# Antibody Fv contacts with a MarR family regulator

## The starting design

The target is a MarR family winged helix-turn-helix transcriptional regulator from Phyllobacteriaceae, possibly just one domain of it. Every structure and outcome here reflects a model's prediction, not a laboratory measurement.

Target sequence: MENQLGQLSKAIAFLAEFRKLDSEMQMQTALIFLLIAKDEGCSVRDLEQLTGLTSASCSRNVAALSDVGRKGNPGHNLVAVKVDADDRRQRNLFLTTKGRAVLASALEGFRNAD

Starting Fv: VH: QVQLQESGAEVMKPGASVKISCKATGYTLATSSVEWVKQRPGHGLEWIGEIWSGYGLTYYNEKFKGKATFTADTSSNTAYMQLSSLTSEDSAVYYCARLFKGRSYWGQGTTLTVSS VL: DIELTQSPATLSVTPGDSVSLSCRASQSVLGFLHWYQQKSHESPRLLIKYATLSLSGIPSRFSGSGSGTDFTLSINSVETEDFGMYFCQQEFVQPETFGGGTKLEIK

Computed backbone of the complex, before any changes:
Amino acid sequence: MENQLGQLSKAIAFLAEFRKLDSEMQMQTALIFLLIAKDEGCSVRDLEQLTGLTSASCSRNVAALSDVGRKGNPGHNLVAVKVDADDRRQRNLFLTTKGRAVLASALEGFRNAD
Amino acid sequence: QVQLQESGAEVMKPGASVKISCKATGYTLATSSVEWVKQRPGHGLEWIGEIWSGYGLTYYNEKFKGKATFTADTSSNTAYMQLSSLTSEDSAVYYCARLFKGRSYWGQGTTLTVSS
Amino acid sequence: DIELTQSPATLSVTPGDSVSLSCRASQSVLGFLHWYQQKSHESPRLLIKYATLSLSGIPSRFSGSGSGTDFTLSINSVETEDFGMYFCQQEFVQPETFGGGTKLEIK
Repeated sequence: MENQLGQLSKAIAFLAEFRKLDSEMQMQTALIFLLIAKDEGCSVRDLEQLTGLTSASCSRNVAALSDVGRKGNPGHNLVAVKVDADDRRQRNLFLTTKGRAVLASALEGFRNAD
Repeated sequence: QVQLQESGAEVMKPGASVKISCKATGYTLATSSVEWVKQRPGHGLEWIGEIWSGYGLTYYNEKFKGKATFTADTSSNTAYMQLSSLTSEDSAVYYCARLFKGRSYWGQGTTLTVSS
Repeated sequence: DIELTQSPATLSVTPGDSVSLSCRASQSVLGFLHWYQQKSHESPRLLIKYATLSLSGIPSRFSGSGSGTDFTLSINSVETEDFGMYFCQQEFVQPETFGGGTKLEIK
């Protein structure tokens, strides 16, 4: 019982960190951020496979997370796009310094005890 | 280029402890998890767990809780796995790995032999 | 824990044959399934990520298909360097698990 209530509080705090960035952040945007954090260096095609979203939808969410933004809204600057060292047509996705800080804050409640 | 270099083969007596190192080059260890995998002949690959030192996260497969302990040293860019209370069933090849950063990287493996 | 069942345990084939290796998960892993090759005295080598996605430097004769619980690695026209062990791995939920492997050997 205590463990379930503590876990729920951690989940709420986790979501609250994303709401600090955008109180109406779409769940898919937060999901894509986490998938990039889990597999830095992944591509938009990897995100399509993992999420089932269209290429256009994945690209819009990546734009929202980057410094580019979406039509009418500035980006969050959590994700950077880099050209693949081996294939200059492939673009790989990484966290920015801000992105790593946001992730660290969001995961704070899940850190192991010392 | 990204490389993971493990410490050399070990021969240990039952009841002892051993610490296997995994030095990363070509990237900052703390930015991704380091995973540990055991391989015995005839048993395939067993996932021991992972440490994501940059975020203070560890996870141990229940089978290895109390057996394995993960640490990391950011100044030397090295991850460690300690195995305690060794038995002959701990004789195996142990890999460290960084999986899913566009590709996977595996250490060369550390052979542990536990014999009396 | 999610159990991954690979079949067959052993495939004996002649170079030039085309083969399919099966991996079945005890519950859905979505697309979080990967295929590895391991040759004697070597570390595992990633062949296919996320069930279907190719990697740079992996021969095009390797392809993956499936989602959810049923996954297939296909090797079109097996070459002599392809003989060895093949493992599937899921990383959808912890603990991550590997299949028992399929040994691909020369007939």

Binder residues are marked HC (heavy chain) or LC (light chain) and numbered sequentially along each chain. Unmarked residues belong to the target.

CDR-H2 covers a hydrophobic helical face, with HC W52 against L103, HC Y55 against L103, A104 and L107, and HC L57 against F110. HC G56 and HC T58 hydrogen-bond to N112, while HC T31 rests on R100. In CDR-H3, HC G102 makes a backbone hydrogen bond with D39, and HC R103 forms a salt bridge with D86.

LC F32 lies against L35 and L50, while LC Y50 and LC L53 cover the helix from R45 to L50. Salt bridges join LC K49 to D46 and LC E91 to K38.

## The heavy-chain loops

Round 1 tries HC G102L+R103M, and the modelled interface is plausibly less stable. The variant has no reliable placement on the target. Methionine cannot supply the charge that paired with D86, and leucine may crowd the backbone approach to D39.

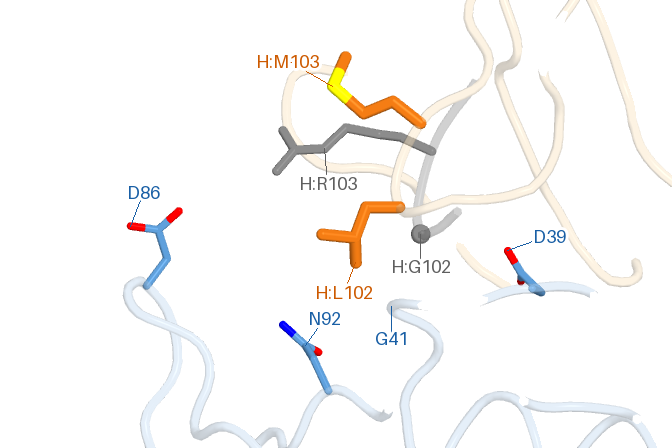
HC G102L+R103M near target D39 and D86, with old side chains in gray, new ones in orange and target residues in blue. In every panel, a dashed line is a polar contact in that particular model; only those that persist from model to model count as bonds in the text.

In round 2, HC G56R+T58I+F100W makes a much poorer predicted binder than the starting design. Its position on the target is uncertain. Both CDR-H2 residues bonded to N112 change together, and a larger ring replaces one that grazed D39 and E40, so no single mutation can be blamed.

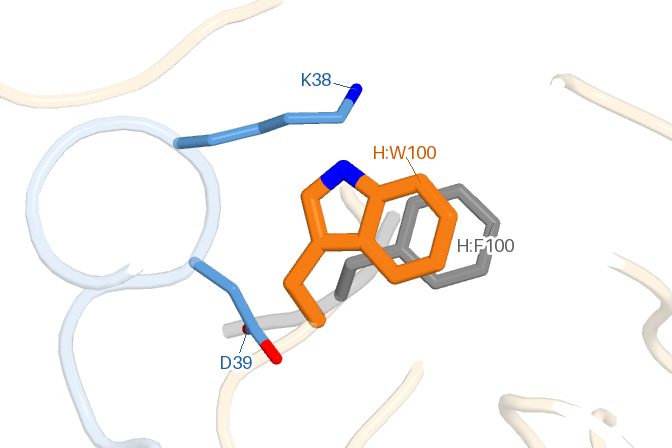
HC F100W near target K38 and D39, with the variant overlaid on the earlier pose.

## CDR-L2 and its surroundings

Under LC Y50L+L53T in round 3, predicted affinity drops sharply. No dependable binding mode emerges. The tyrosine hydrogen-bonded to D39 and packed against D46 and L50. Leucine lacks its hydroxyl and ring, while threonine probably covers less of R45, D46 and Q49 than LC L53 did.

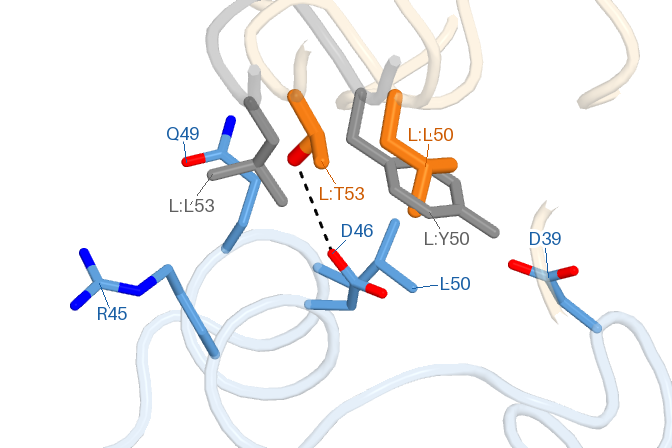
LC Y50L+L53T beside target D39, R45, D46, Q49 and L50.

Round 4 combines HC T58V with LC Y50F+E91D, and the predicted interface is far less stable. These conservative changes remove hydroxyls near N112 and D39 and shorten the acid paired with K38. The loss of the D39 bond is one possible cause, but the complex is too uncertain to confirm it.

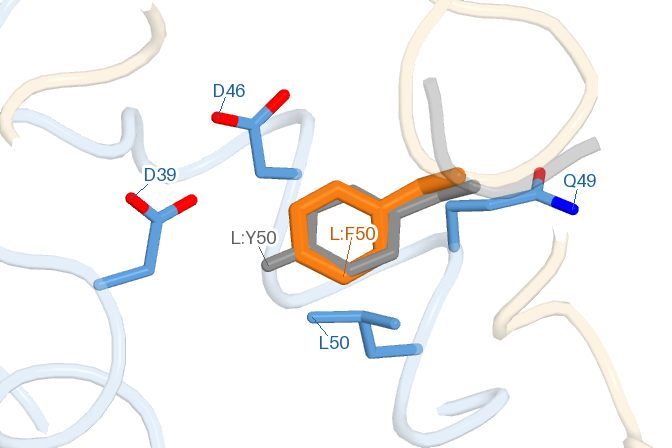
LC Y50F among target D39, D46, Q49 and L50.

Round 5 pairs HC G56E with LC K49Y, giving a far poorer predicted binder. The model finds no convincing arrangement. Tyrosine gives up the salt bridge to D46, and glutamate brings negative charge near D114, so electrostatics may suffer at either site.

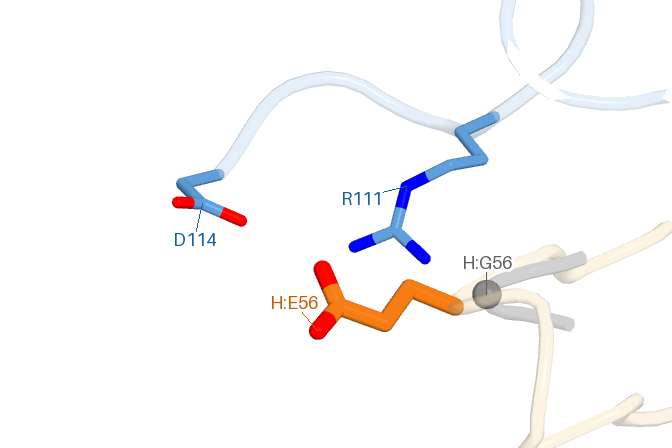
HC G56E near target R111 and D114, with the variant overlaid on the earlier pose.

With HC G102T and LC Y50L+A51Y in round 6, computed affinity moves downward. LC Y51 turns a glancing contact with Q49 into packing and a hydrogen bond, and LC L50 still lies against the helix. However, HC T102 only brushes G41, and neither it nor LC L50 keeps its predecessor's bond to D39. Those losses apparently outweigh the gain.

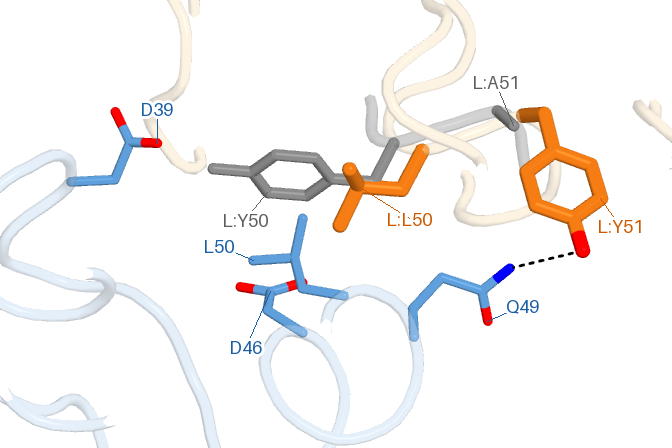
LC Y50L+A51Y beside target D39, D46, Q49 and L50.

## Around CDR-H3

Round 7 introduces HC T58I+K101A, and the modelled interface is much less stable. The binder cannot be placed with confidence. HC K101 only skimmed D39 and E40, so its contacts explain little, though its charge may complement that acidic loop. The simultaneous change beside N112 prevents a firm assignment.

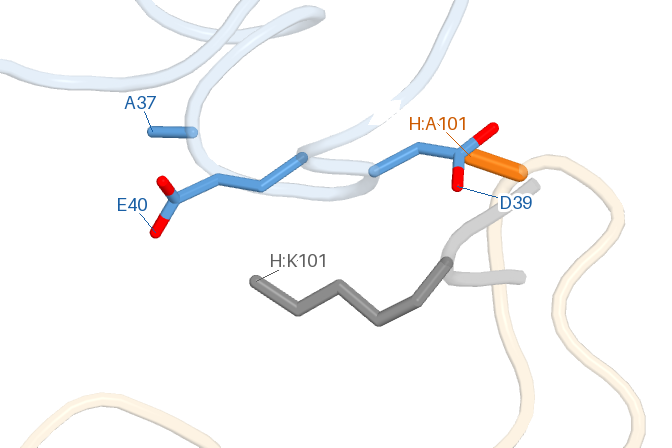
HC K101A near target A37, D39 and E40, with the variant overlaid on the earlier pose.

In round 8, HC Y55E+R103K yields a much poorer predicted binder, with no well-defined complex. Glutamate puts a charge where an aromatic ring covered L103, A104 and L107, probably a bad match for that nonpolar surface. Lysine preserves the charge facing D86 but alters its geometry.

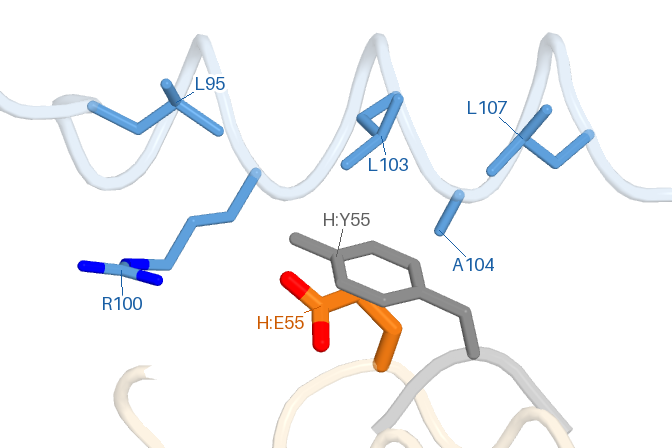
HC Y55E facing target R100, L103, A104 and L107.

Under HC F100W with LC E96Y in round 9, predicted affinity moves upward. Tryptophan packs against E40, which phenylalanine only grazed, and HC L99 now meets D39. LC Y96 lightly touches K38, where the glutamate had no steady contact. Added packing seems to offset the loss of the salt bridge between LC E91 and K38. Both mutations are carried forward.

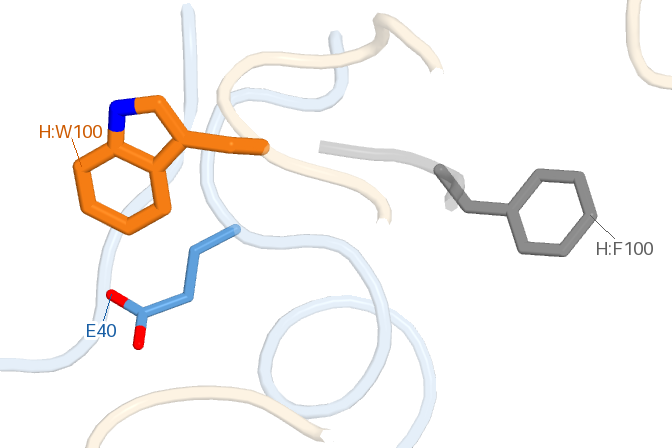
HC F100W beside target E40, with the old binder overlaid on the new pose.

Round 10 tests HC W100H+G102T with LC Y50R, and the predicted interface is far less stable than in the best design so far. Its geometry is unresolved. Histidine offers E40 less surface, and threonine adds bulk beside the D39 loop. Arginine, although complementary to D39 and D46 in charge, may not reproduce the tyrosine's fit.

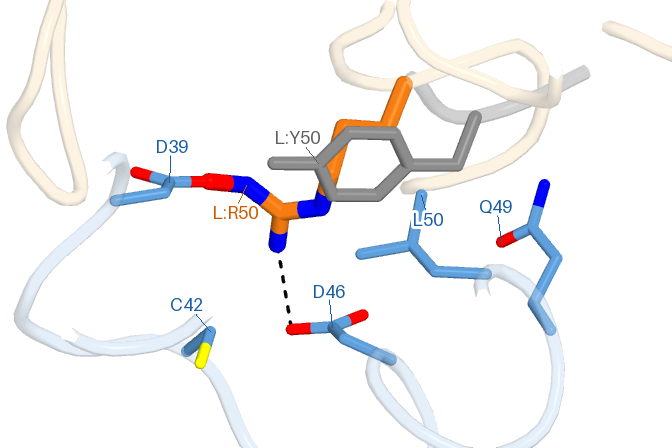
LC Y50R among target D39, D46, Q49 and L50.

## The light chain against target L35 to L50

In round 11, HC T31I with LC L53F makes a poorer predicted binder. Isoleucine firms up a light contact with R100, phenylalanine reaches R45 as well as D46 and Q49, and LC Y50 gains packing against D39. LC T52, however, loses its hydrogen bond to Q49. That may matter, but the contacts do not clearly explain the decline.

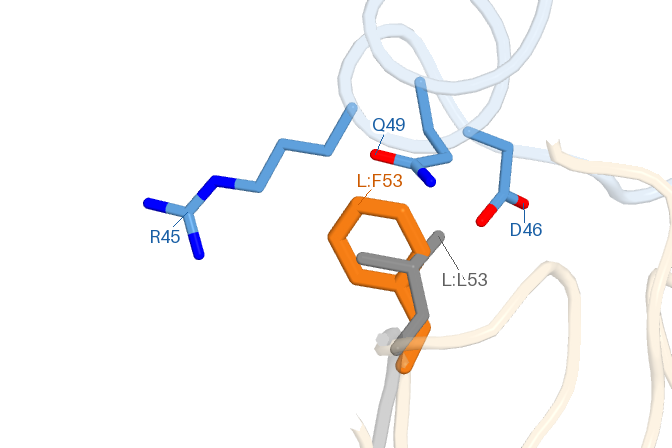
LC L53F against target R45, D46 and Q49.

With LC F32T+Y50T+T52L in round 12, computed affinity falls steeply. No trustworthy docking remains. Small threonines replace the rings covering L35 and L50, probably leaving those leucines exposed, and the side chains that hydrogen-bonded to D39 and Q49 are gone.

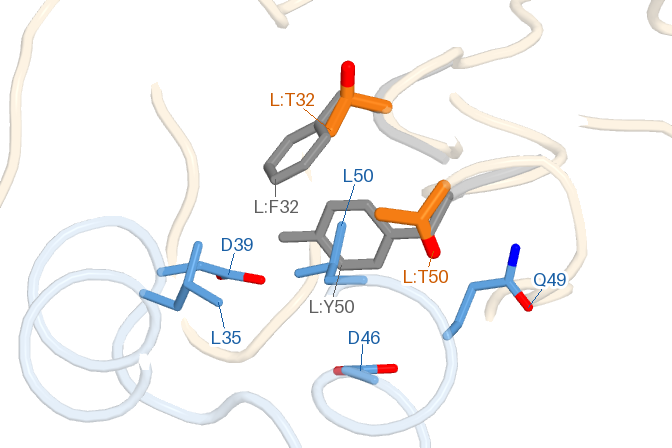
LC F32T+Y50T near target L35, D39, D46 and L50, with the variant overlaid on the earlier pose.

## CDR-H2 and the target's C-terminus

Round 13 brings HC G54L+T58I, and the modelled interface is plausibly more stable. Isoleucine gives up the threonine's side-chain bond to N112, keeps the backbone bond and packs against A113. HC G56 gains a backbone bond with A113, while HC L54 brushes R100 and R111, which the glycine did not steadily reach. Both mutations are kept. HC T58I also appeared in the losing rounds 2 and 7, so its value probably depends on context.

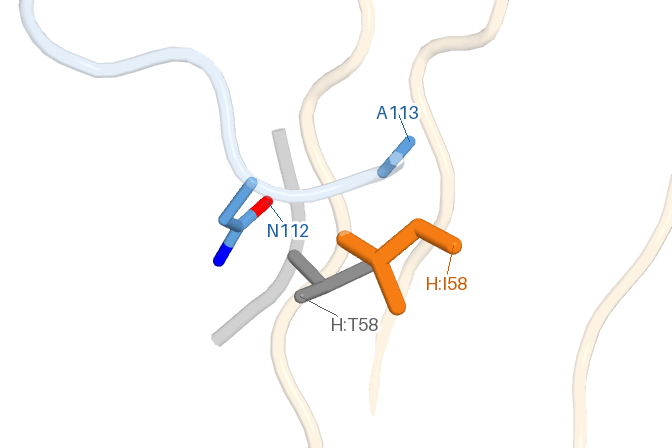
HC T58I beside target N112 and A113.

Relative to the best design so far, HC T31A+G56N in round 14 is a much poorer predicted binder. Alanine loses contact with R100. Asparagine meets R111 and D114 and retains the backbone bond with N112, but the one with A113 disappears, as does HC I58's packing there. Releasing R100 and A113 probably accounts for the drop.

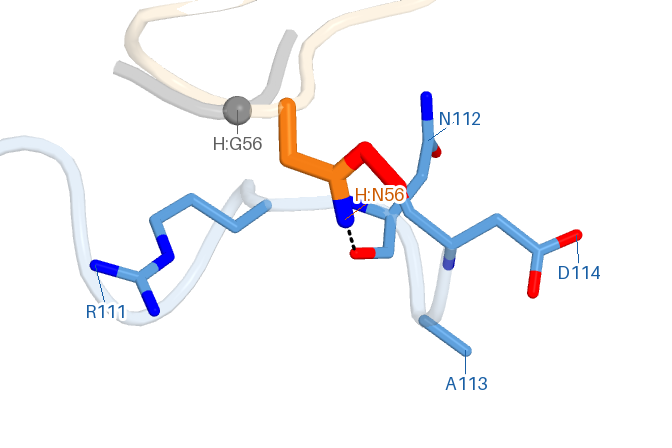
HC G56N among target R111, N112, A113 and D114.

Under HC L54H+L57R and LC G31A in round 15, predicted affinity drops sharply. The complex is poorly defined. HC L54 and LC G31 made only marginal contacts, whereas HC L57 lay against F110. Putting a charge on that hydrophobic contact is the likeliest problem.

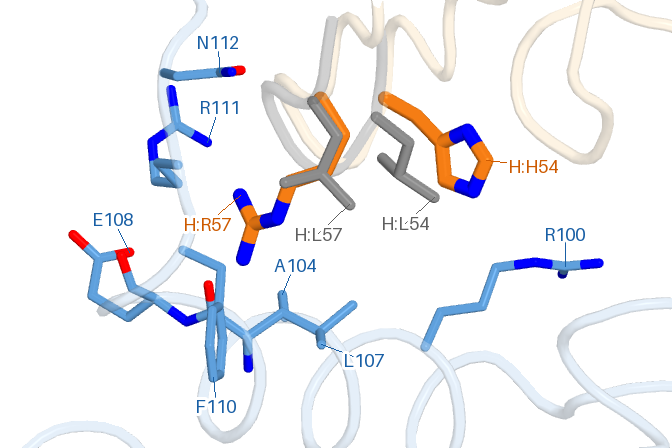
HC L54H+L57R near target R100, L107, F110 and R111, with the variant overlaid on the earlier pose.

Round 16 tries HC L57I with LC L53V, and the predicted interface is far less stable. The model settles on no clear orientation. Both replacements remain hydrophobic but branch closer to the backbone, suggesting that shape matters against F110, against R45, D46 and Q49, or at both sites.

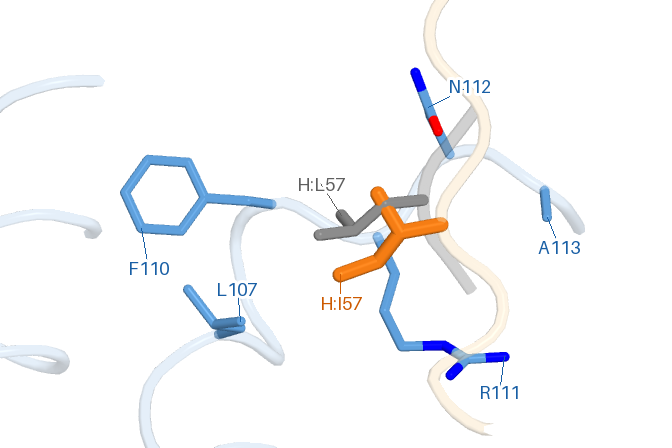
HC L57I near target L107 and F110, with the variant overlaid on the earlier pose.

In round 17, HC T31I+G56R with LC E91D makes a better predicted binder. Isoleucine maintains the packing against R100. Arginine keeps the backbone bonds with N112 and A113 and packs along R111 and A113, despite sharing R111's charge. LC D91 makes a backbone hydrogen bond with K38, which the glutamate only grazed. HC W100 now bonds to K38's backbone and lies against D39 and E40, while HC K101 lets go of E40 and G41, and HC G102 of D39. All three mutations are kept, though each appeared in an earlier losing combination and none can be credited alone.

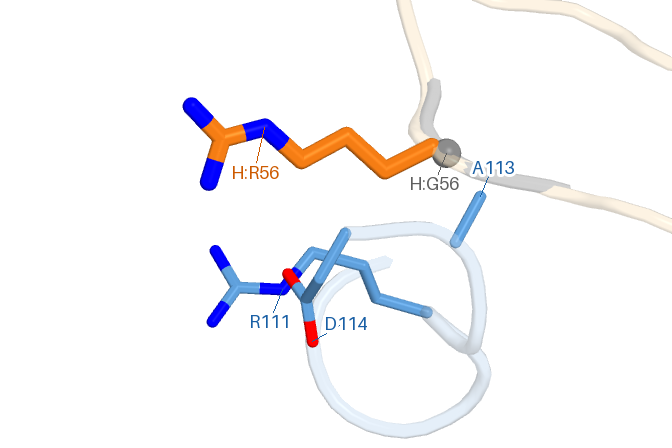
HC G56R beside target R111, A113 and D114.

## The assembled interface

The best design overall comes from round 17 and carries HC T31I+G54L+G56R+T58I+F100W with LC E91D+E96Y. Its interface is confidently modelled, and it is predicted to bind far better than the start.

Final Fv: VH: QVQLQESGAEVMKPGASVKISCKATGYTLAISSVEWVKQRPGHGLEWIGEIWSLYRLIYYNEKFKGKATFTADTSSNTAYMQLSSLTSEDSAVYYCARLWKGRSYWGQGTTLTVSS VL: DIELTQSPATLSVTPGDSVSLSCRASQSVLGFLHWYQQKSHESPRLLIKYATLSLSGIPSRFSGSGSGTDFTLSINSVETEDFGMYFCQQDFVQPYTFGGGTKLEIK

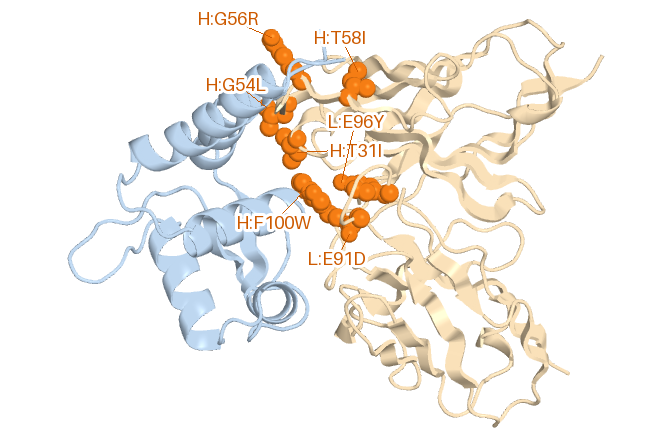
The final complex, with the target in pale blue, the binder in pale orange and side chains that differ from the start as orange spheres.

## What the target wants

The predictions favor nonpolar cover on the helix from R100 to F110: an aromatic ring at HC 55, leucine at HC 57, and aliphatic side chains at HC 31 and HC 54 against R100. Beyond the helix, they favor backbone bonding to N112 and A113, compatible with glycine or arginine at HC 56, and packing from HC I58.

Around K38 to E40, the favored arrangement has HC W100 and HC K101 against the acidic loop, with LC D91 and LC Y96 hydrogen-bonding to K38. Nearby, it retains aromatic LC F32 over L35 and L50, LC Y50 bonded to D39, positive LC K49 opposite D46, and LC L53 along the helix. The original salt bridges to K38 and D86 appear dispensable, and HC R103 ends up against F94.

The predictions argue against charge at HC 55 or HC 57, replacing LC Y50, enlarging HC G102 and shrinking the residues that cover the target's helices. Every round changes several positions, so these preferences are inferences, and a mutation that loses in one combination may still be favored in another.